Fitting a nanobody to a bacterial 8-oxo-dGTP diphosphatase

This site on 8-oxo-dGTP diphosphatase from Gammaproteobacteria poses a mixed chemical problem. Its loops expose proline and aromatic rings, while its pocket places hydrophobic side chains beside acidic ones. A binder has to cover the oily surfaces without leaving buried charges unpaired. Every gain, loss or tie described here, like every structure, is a computational estimate and not a measurement.

Target sequence: MHHFDVAAGILCDAAGRVLIAERLGDGPFHGLWEFPGGKIAPGESPLQALTRELAEELGIEVNAAYSFMNLRHEYPDRLVTIEFFIVNQWRRDPEGREGQALRWVKKSQLGRAQLLPADEAVVAALQQMDN

Starting nanobody: DVQLVESGGGLVQPGGSLRLSCAASGFTSSLDLSGWFRQAPGKEREFIGAIDLATGSTFYAVSEKGRFTISRDNSKNTLYLQMNSLRPEDTAVYYCAAARVEYGGGDTIGYWGQGTLVTVSS

Modelled complex:
Amino acid sequence: MHHFDVAAGILCDAAGRVLIAERLGDGPFHGLWEFPGGKIAPGESPLQALTRELAEELGIEVNAAYSFMNLRHEYPDRLVTIEFFIVNQWRRDPEGREGQALRWVKKSQLGRAQLLPADEAVVAALQQMDN
Amino acid sequence: DVQLVESGGGLVQPGGSLRLSCAASGFTSSLDLSGWFRQAPGKEREFIGAIDLATGSTFYAVSEKGRFTISRDNSKNTLYLQMNSLRPEDTAVYYCAAARVEYGGGDTIGYWGQGTLVTVSS
């Protein structure tokens, strides 16, 4: 069984919205959405991976983030662990540097945003935070 | 390789119901998402909904929520689309699709079925 570790960032703006990013690629589901992030490289902490990925994908400098939730998803041939961070302080405006669309979405509306099913639990937790 | 074959399409009256099937064969163990799309004549292909093959969690395009239900039978490698309260505007070729979709990265491996025609008419 293969193991993959992912770090993902939940950017919260002053209006209480969170940032989601369009998935790119040529597969059938390329138009679904996710929280920005990526694989943790060997030797990286999850926070280091998050900082690197958000700089690459969004062009931002993460100044403050904290671990919010860790989810484990077991697929037939692999185990995927996703560590979600709330990112509450950053510099620069997020941009889709890889060509992806970005959306700011109210937490109450995340269930309609067509996020990956892997995000179901974190969406529920975010909606319970409010408010 | 993976092969997907849809069945169950046909003619149905407005207000009626229909269940589509998508049989999967081949090397399916690396796939993690499967779902349904449709394409009406002269229009772009439209996402209907999908199911996570590990957890069974489903999600749907907003416009289709409540009328369509996705389910599966793991013992038969078969995905279903239950369509209720059908309208003439649901007339389309319905396609199933499956893919390996990795969080935080793009996945280019994906498969489509040949499609099954659904016609909703009096």

Numbering is sequential along each chain, not by an antibody scheme. At the start, the binder's CDR3 loop places Tyr103 in the pocket, CDR1 and CDR2 meet target Tyr75 and Pro117, and framework aromatics cover target Pro28 and Phe29. Each trial mutates the parent, meaning the best design so far.

1. The binder takes serine 29 to asparagine and tyrosine 103 to glycine. The takeaway is that predicted binding deteriorates. In the parent, Tyr103 lies against target Ile82, Phe84 and Leu116 and hydrogen-bonds to Asp119 and the Phe35 backbone, whereas binder Ser29 only grazes the surface. The variant cannot be placed reliably, but emptying the pocket is the likelier cause.

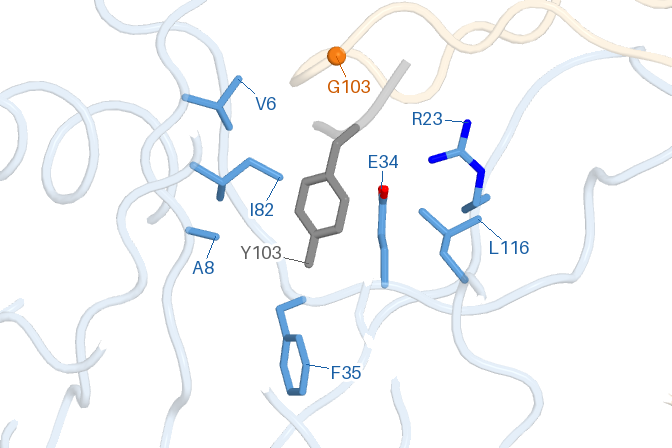
Tyrosine 103 to glycine, with the old side chain in gray, the new residue in orange, and target residues including Glu34, Ile82 and Leu116 in blue. Here and below, any dashes link polar atoms that lie close in one sampled model; the description keeps to bonds found in a majority of the models.

2. Within the binder, changing serine 29 to histidine, serine 57 to arginine and tyrosine 103 to leucine decreases predicted affinity. No dependable structure emerges. Leucine cannot make the tyrosine's hydrogen bonds, and the bond from binder Ser57 to target Glu120 is also at risk, so either mutation could contribute.

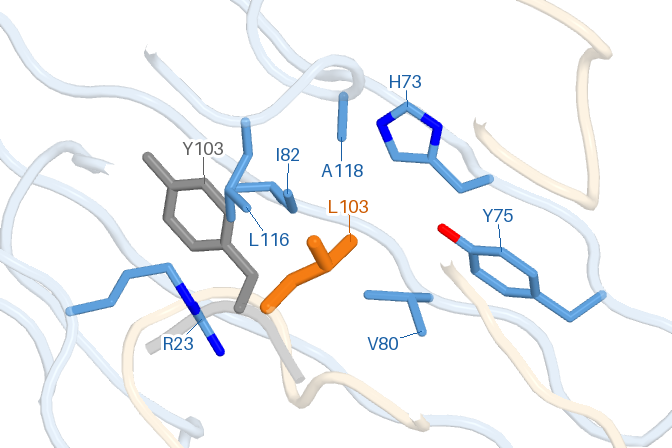
Tyrosine 103 to leucine, near target Tyr75, Ile82 and Leu116.

3. With serine 30, leucine 31 and leucine 33 all mutated to arginine, computed affinity falls far below the parent's. Of these CDR1 residues, only Leu33 makes substantial contact, against target Phe29 and Pro117. The new pose is uncertain, but a charge probably suits those rings poorly, and nearby target Arg78 may repel the added arginines.

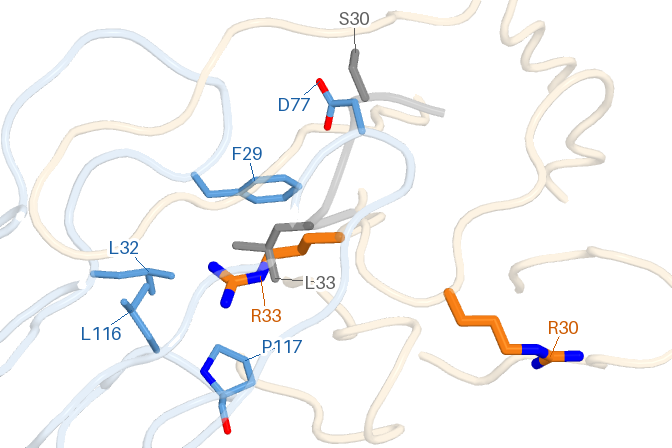
Leucine 33 to arginine and serine 30 to arginine, with target Phe29, Asp77 and Pro117.

4. Compare aspartate 52 to tyrosine, serine 57 to lysine and aspartate 107 to glutamine with the parent: the two designs are predicted to bind about the same. Binder position 52 trades its hydrogen bond to target Tyr75 for one to the Leu115 backbone, and position 57 trades target Glu120 for the Gly111 backbone. Position 107 still skims target Arg23. The exchanges seem to balance, and the starting design remains the parent.

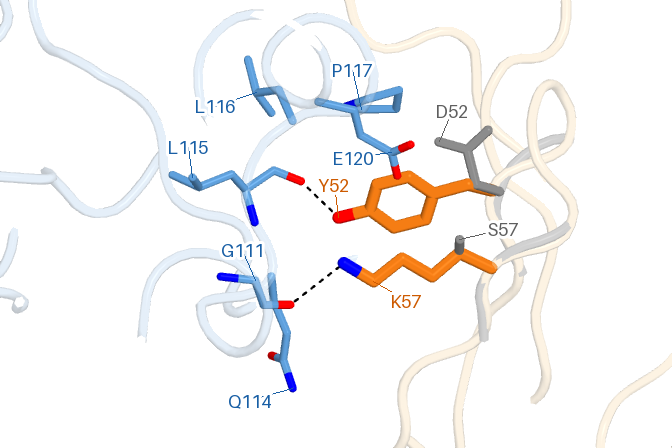
Aspartate 52 to tyrosine and serine 57 to lysine, with the old binder laid onto the new pose near target Gly111, Leu115 and Glu120.

5. For tyrosine 103 to arginine with isoleucine 109 to glutamate, the takeaway is that predicted binding improves. Arg103 gives up the ring's broad contacts but forms a salt bridge with target Asp119 while resting against Val6 and Ile82. Neither residue at binder position 109 touches the target steadily. Charge pairing is a tempting explanation, though an indirect effect of Glu109 cannot be excluded. Both mutations carry forward.

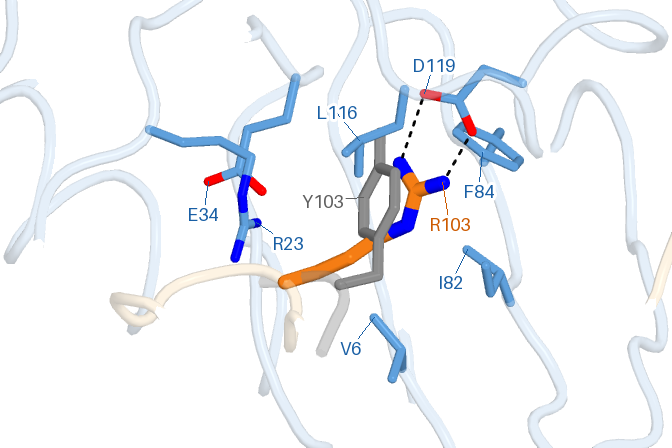
Tyrosine 103 to arginine, among target Val6, Ile82 and Asp119.

6. Changing aspartate 32 to glutamate, serine 34 to methionine and phenylalanine 59 to leucine greatly increases the binder's predicted affinity. The longer Glu32 keeps the salt bridge to target Arg78 and adds a hydrogen bond to Tyr75. Where binder Phe59 meets only target Gln114 in the parent, Leu59 also reaches target Leu32 and Pro117, suggesting a closer fit. Binder position 34 stays marginal. This variant becomes the parent, with the credit shared.

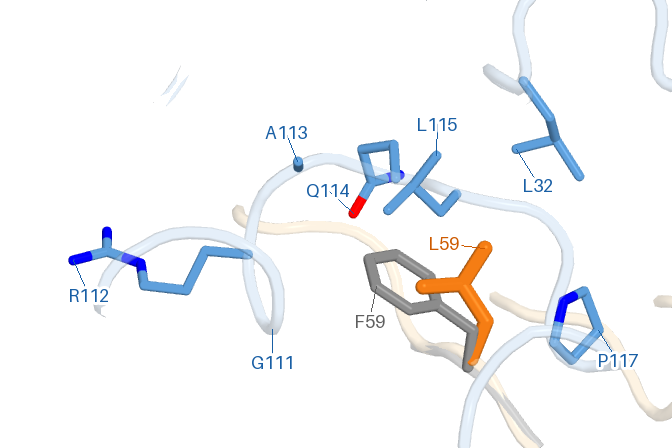
Phenylalanine 59 to leucine, beside target Leu32, Gln114 and Pro117.

7. With alanine 97 to tryptophan, valine 101 to glutamine and tyrosine 111 to serine, modelled affinity drops sharply relative to the parent. Binder Ala97 sits against target Pro28 and Phe29, Val101 touches target Leu116, and Tyr111 is peripheral. Tryptophan may be too bulky and glutamine too polar, but there is no trustworthy pose to confirm either idea.

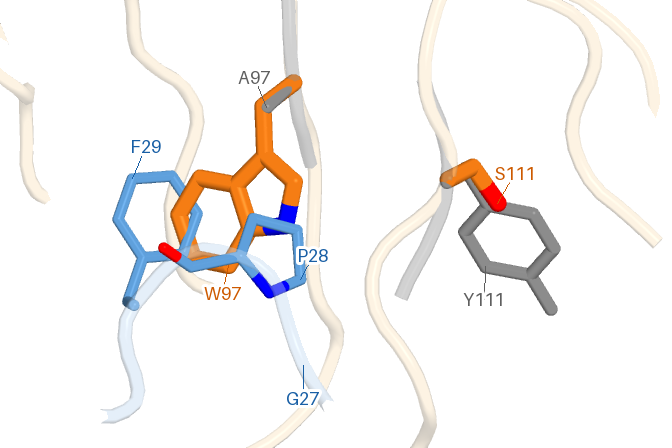
Alanine 97 to tryptophan and tyrosine 111 to serine, laid onto the parent's pose beside target Gly27, Pro28 and Phe29.

8. Set leucine 31 to arginine, leucine 33 to methionine and valine 101 to methionine against the parent: expected binding is about equal. Met33 preserves leucine's contacts with target Phe29 and Pro117, as a flexible nonpolar chain might. Met101 shifts from target Leu116 to Arg23 and Phe29. Arg31 stays at the edge, and its tolerance here points to the other mutations in trial 3. The parent is kept.

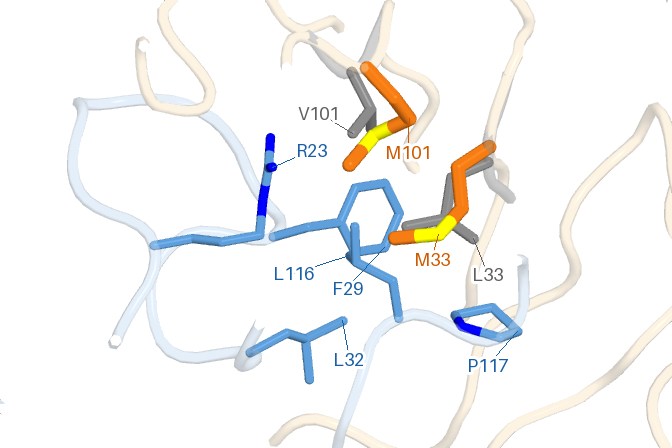
Leucine 33 to methionine and valine 101 to methionine, with target Arg23, Phe29 and Pro117.

9. The result for leucine 59 to phenylalanine with arginine 103 to tyrosine is that predicted binding deteriorates greatly. Tyr103 recovers its original pocket contacts in place of the salt bridge. Phe59 fails to reach target Leu32, and binder Ala50 loses target Phe29. A poorer fit around position 59 is plausible, although this trial alone cannot separate the two reversions.

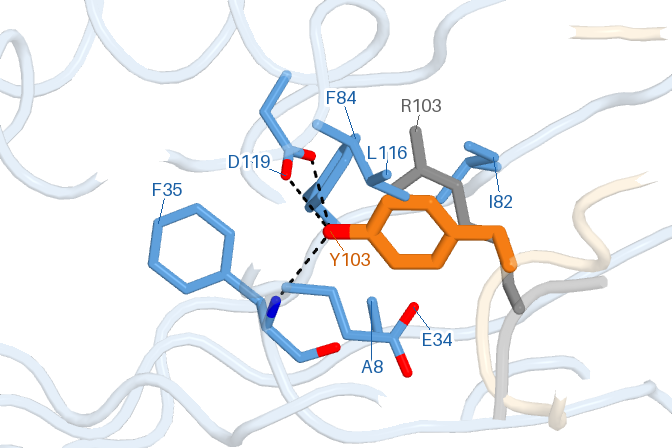
Arginine 103 to tyrosine, among target Phe35, Ile82, Phe84 and Asp119.

10. Within the binder, serine 29 to alanine, glutamate 32 to aspartate and leucine 59 to phenylalanine together lower computed affinity. Asp32 retains the salt bridge to target Arg78 but not the hydrogen bond to Tyr75, and Phe59 again misses target Leu32. Binder position 29 remains at the fringe, so the other two mutations probably account for the loss.

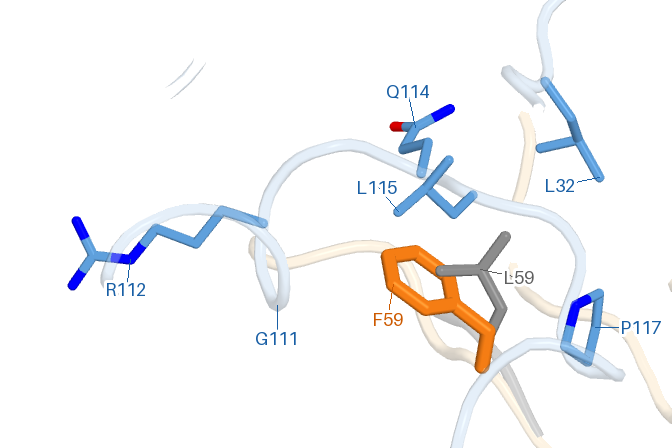
Leucine 59 to phenylalanine, near target Leu32, Gln114 and Pro117.

11. With glycine 35 to phenylalanine and alanine 97 to valine, predicted affinity is far lower than the parent's. Binder Gly35 just brushes target Phe29, and Ala97 rests on target Pro28 and Phe29. The variant has no reliable placement. As in trial 7, added bulk may fill space that this target loop needs.

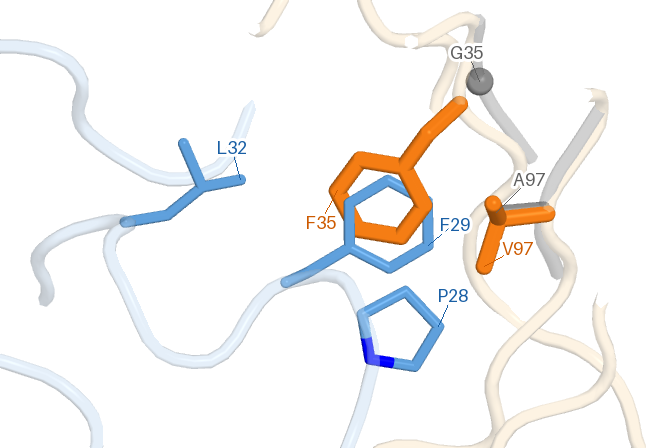
Glycine 35 to phenylalanine and alanine 97 to valine, laid onto the parent's pose beside target Pro28, Phe29 and Leu32.

12. Compare leucine 33 to tyrosine plus aspartate 107 to threonine with the parent: the variant is predicted to bind much more weakly. Tyr33 keeps leucine's contacts, adding target Leu116 and a hydrogen bond to the Ala118 backbone. Thr107, however, loses the salt bridge to target Arg23 and the bond to the Phe29 backbone that Asp107 makes in this parent. That loss may dominate, or the larger ring may disturb its neighbours, since binder Glu32 also loses its bond to target Tyr75.

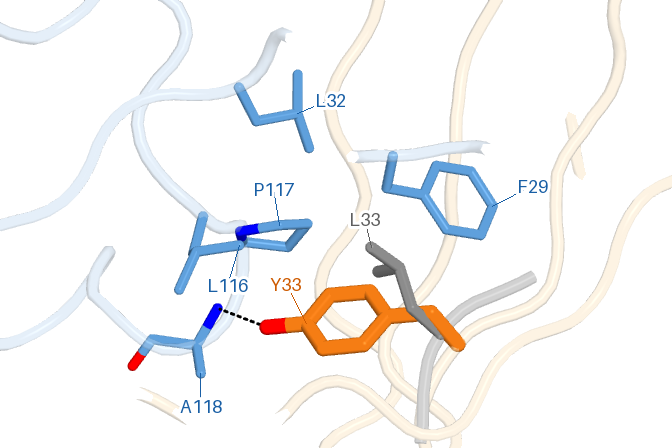
Leucine 33 to tyrosine, with target Phe29, Leu116, Pro117 and Ala118.

13. For alanine 54 to tryptophan, threonine 55 to isoleucine and serine 57 to isoleucine, the takeaway is a large decline in predicted binding. Trp54 exchanges target His73 for Pro76, Ile55 adds target Ala118, and Ile57 still touches target Glu120 but cannot hydrogen-bond to it. This partly polar surface may be a poor match for a bulkier, oilier CDR2.

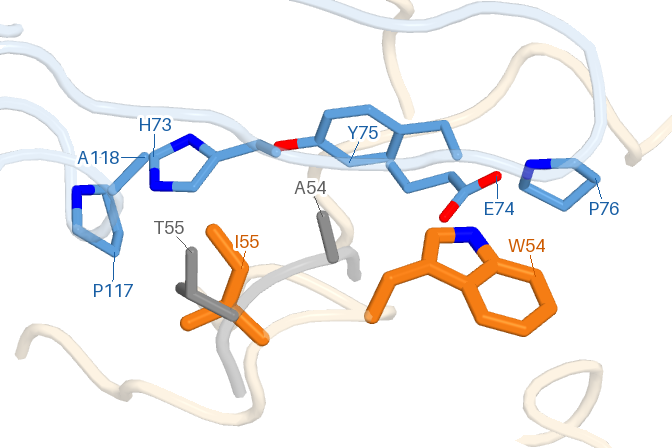
Alanine 54 to tryptophan and threonine 55 to isoleucine, near target His73, Tyr75, Pro76 and Ala118.

14. Changing methionine 34 to serine and arginine 103 to tyrosine leaves the binder's modelled affinity about unchanged, so the parent stays. Position 34 hardly meets target Phe29 either way. Tyr103 replaces the salt bridge with wider packing and hydrogen bonds to target Asp119 and the Phe35 backbone. Tyrosine and arginine thus look comparable here, which implicates Phe59 in trial 9 and cautions against crediting arginine alone in trial 5.

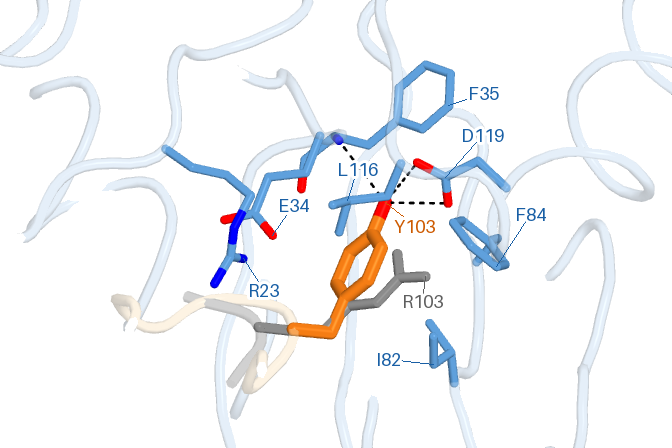
Arginine 103 to tyrosine, with target Glu34, Phe35, Leu116 and Asp119.

15. With alanine 50 to glutamate, threonine 55 to valine and leucine 59 to phenylalanine, computed affinity falls steeply relative to the parent. Glu50 hydrogen-bonds to target Gln114 but puts a charge against Phe29, where alanine offers a methyl group. Val55 adds target Ala118. Phe59 leaves target Leu32 and Pro117 for Arg112 and Ala113, and binder Phe47 loses target Phe29 and Leu32. Disruption of this hydrophobic cluster is the likely cost.

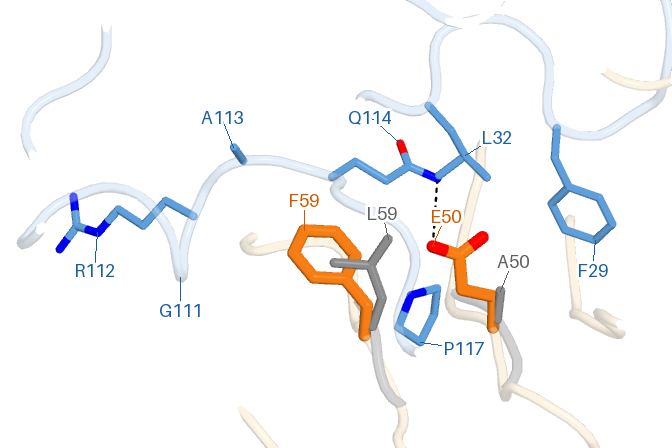
Leucine 59 to phenylalanine and alanine 50 to glutamate, near target Phe29, Leu32, Gln114 and Pro117.

The best design is the one from trial 6, predicted to bind far better than the start, with a confidently modelled interface. It carries aspartate 32 to glutamate, serine 34 to methionine, phenylalanine 59 to leucine, tyrosine 103 to arginine and isoleucine 109 to glutamate.

Final sequence: DVQLVESGGGLVQPGGSLRLSCAASGFTSSLELMGWFRQAPGKEREFIGAIDLATGSTLYAVSEKGRFTISRDNSKNTLYLQMNSLRPEDTAVYYCAAARVERGGGDTEGYWGQGTLVTVSS

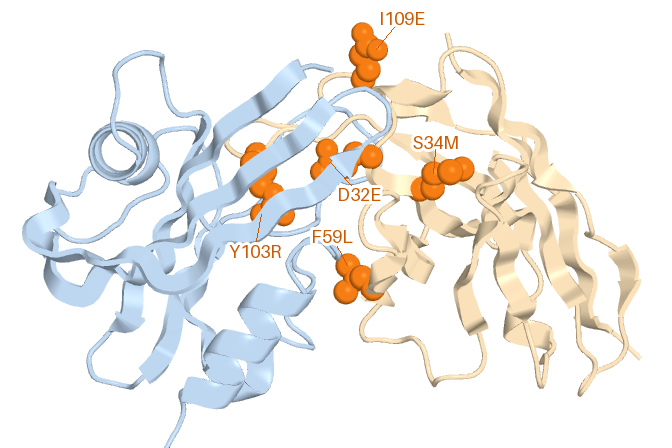
The whole final complex, with the target in pale blue, the binder in pale orange and the side chains that differ from the start as orange spheres.

What this target wants must be inferred from grouped mutations. The predictions favor a long side chain at binder position 103, arginine or tyrosine, that both lines the pocket and bonds to target Asp119. They favor leucine at 59, reaching target Leu32 and Pro117, and leucine or methionine at 33, against target Phe29 and Pro117. Around target Pro28 and Phe29, they favor keeping binder Gly35, Ala50 and Ala97 small, alongside the framework rings of Phe37, Phe47 and Trp112. Acids suit the target's arginines, with binder Glu32 meeting Arg78 and, in the final pose, binder Asp107 meeting Arg23.

The predictions argue against glycine or leucine at binder position 103, phenylalanine at 59, charge at 33 or 50, bulk at 35 or 97, and a uniformly large, oily set at 54, 55 and 57. They favor a close fit with polar groups paired over simply adding side-chain size.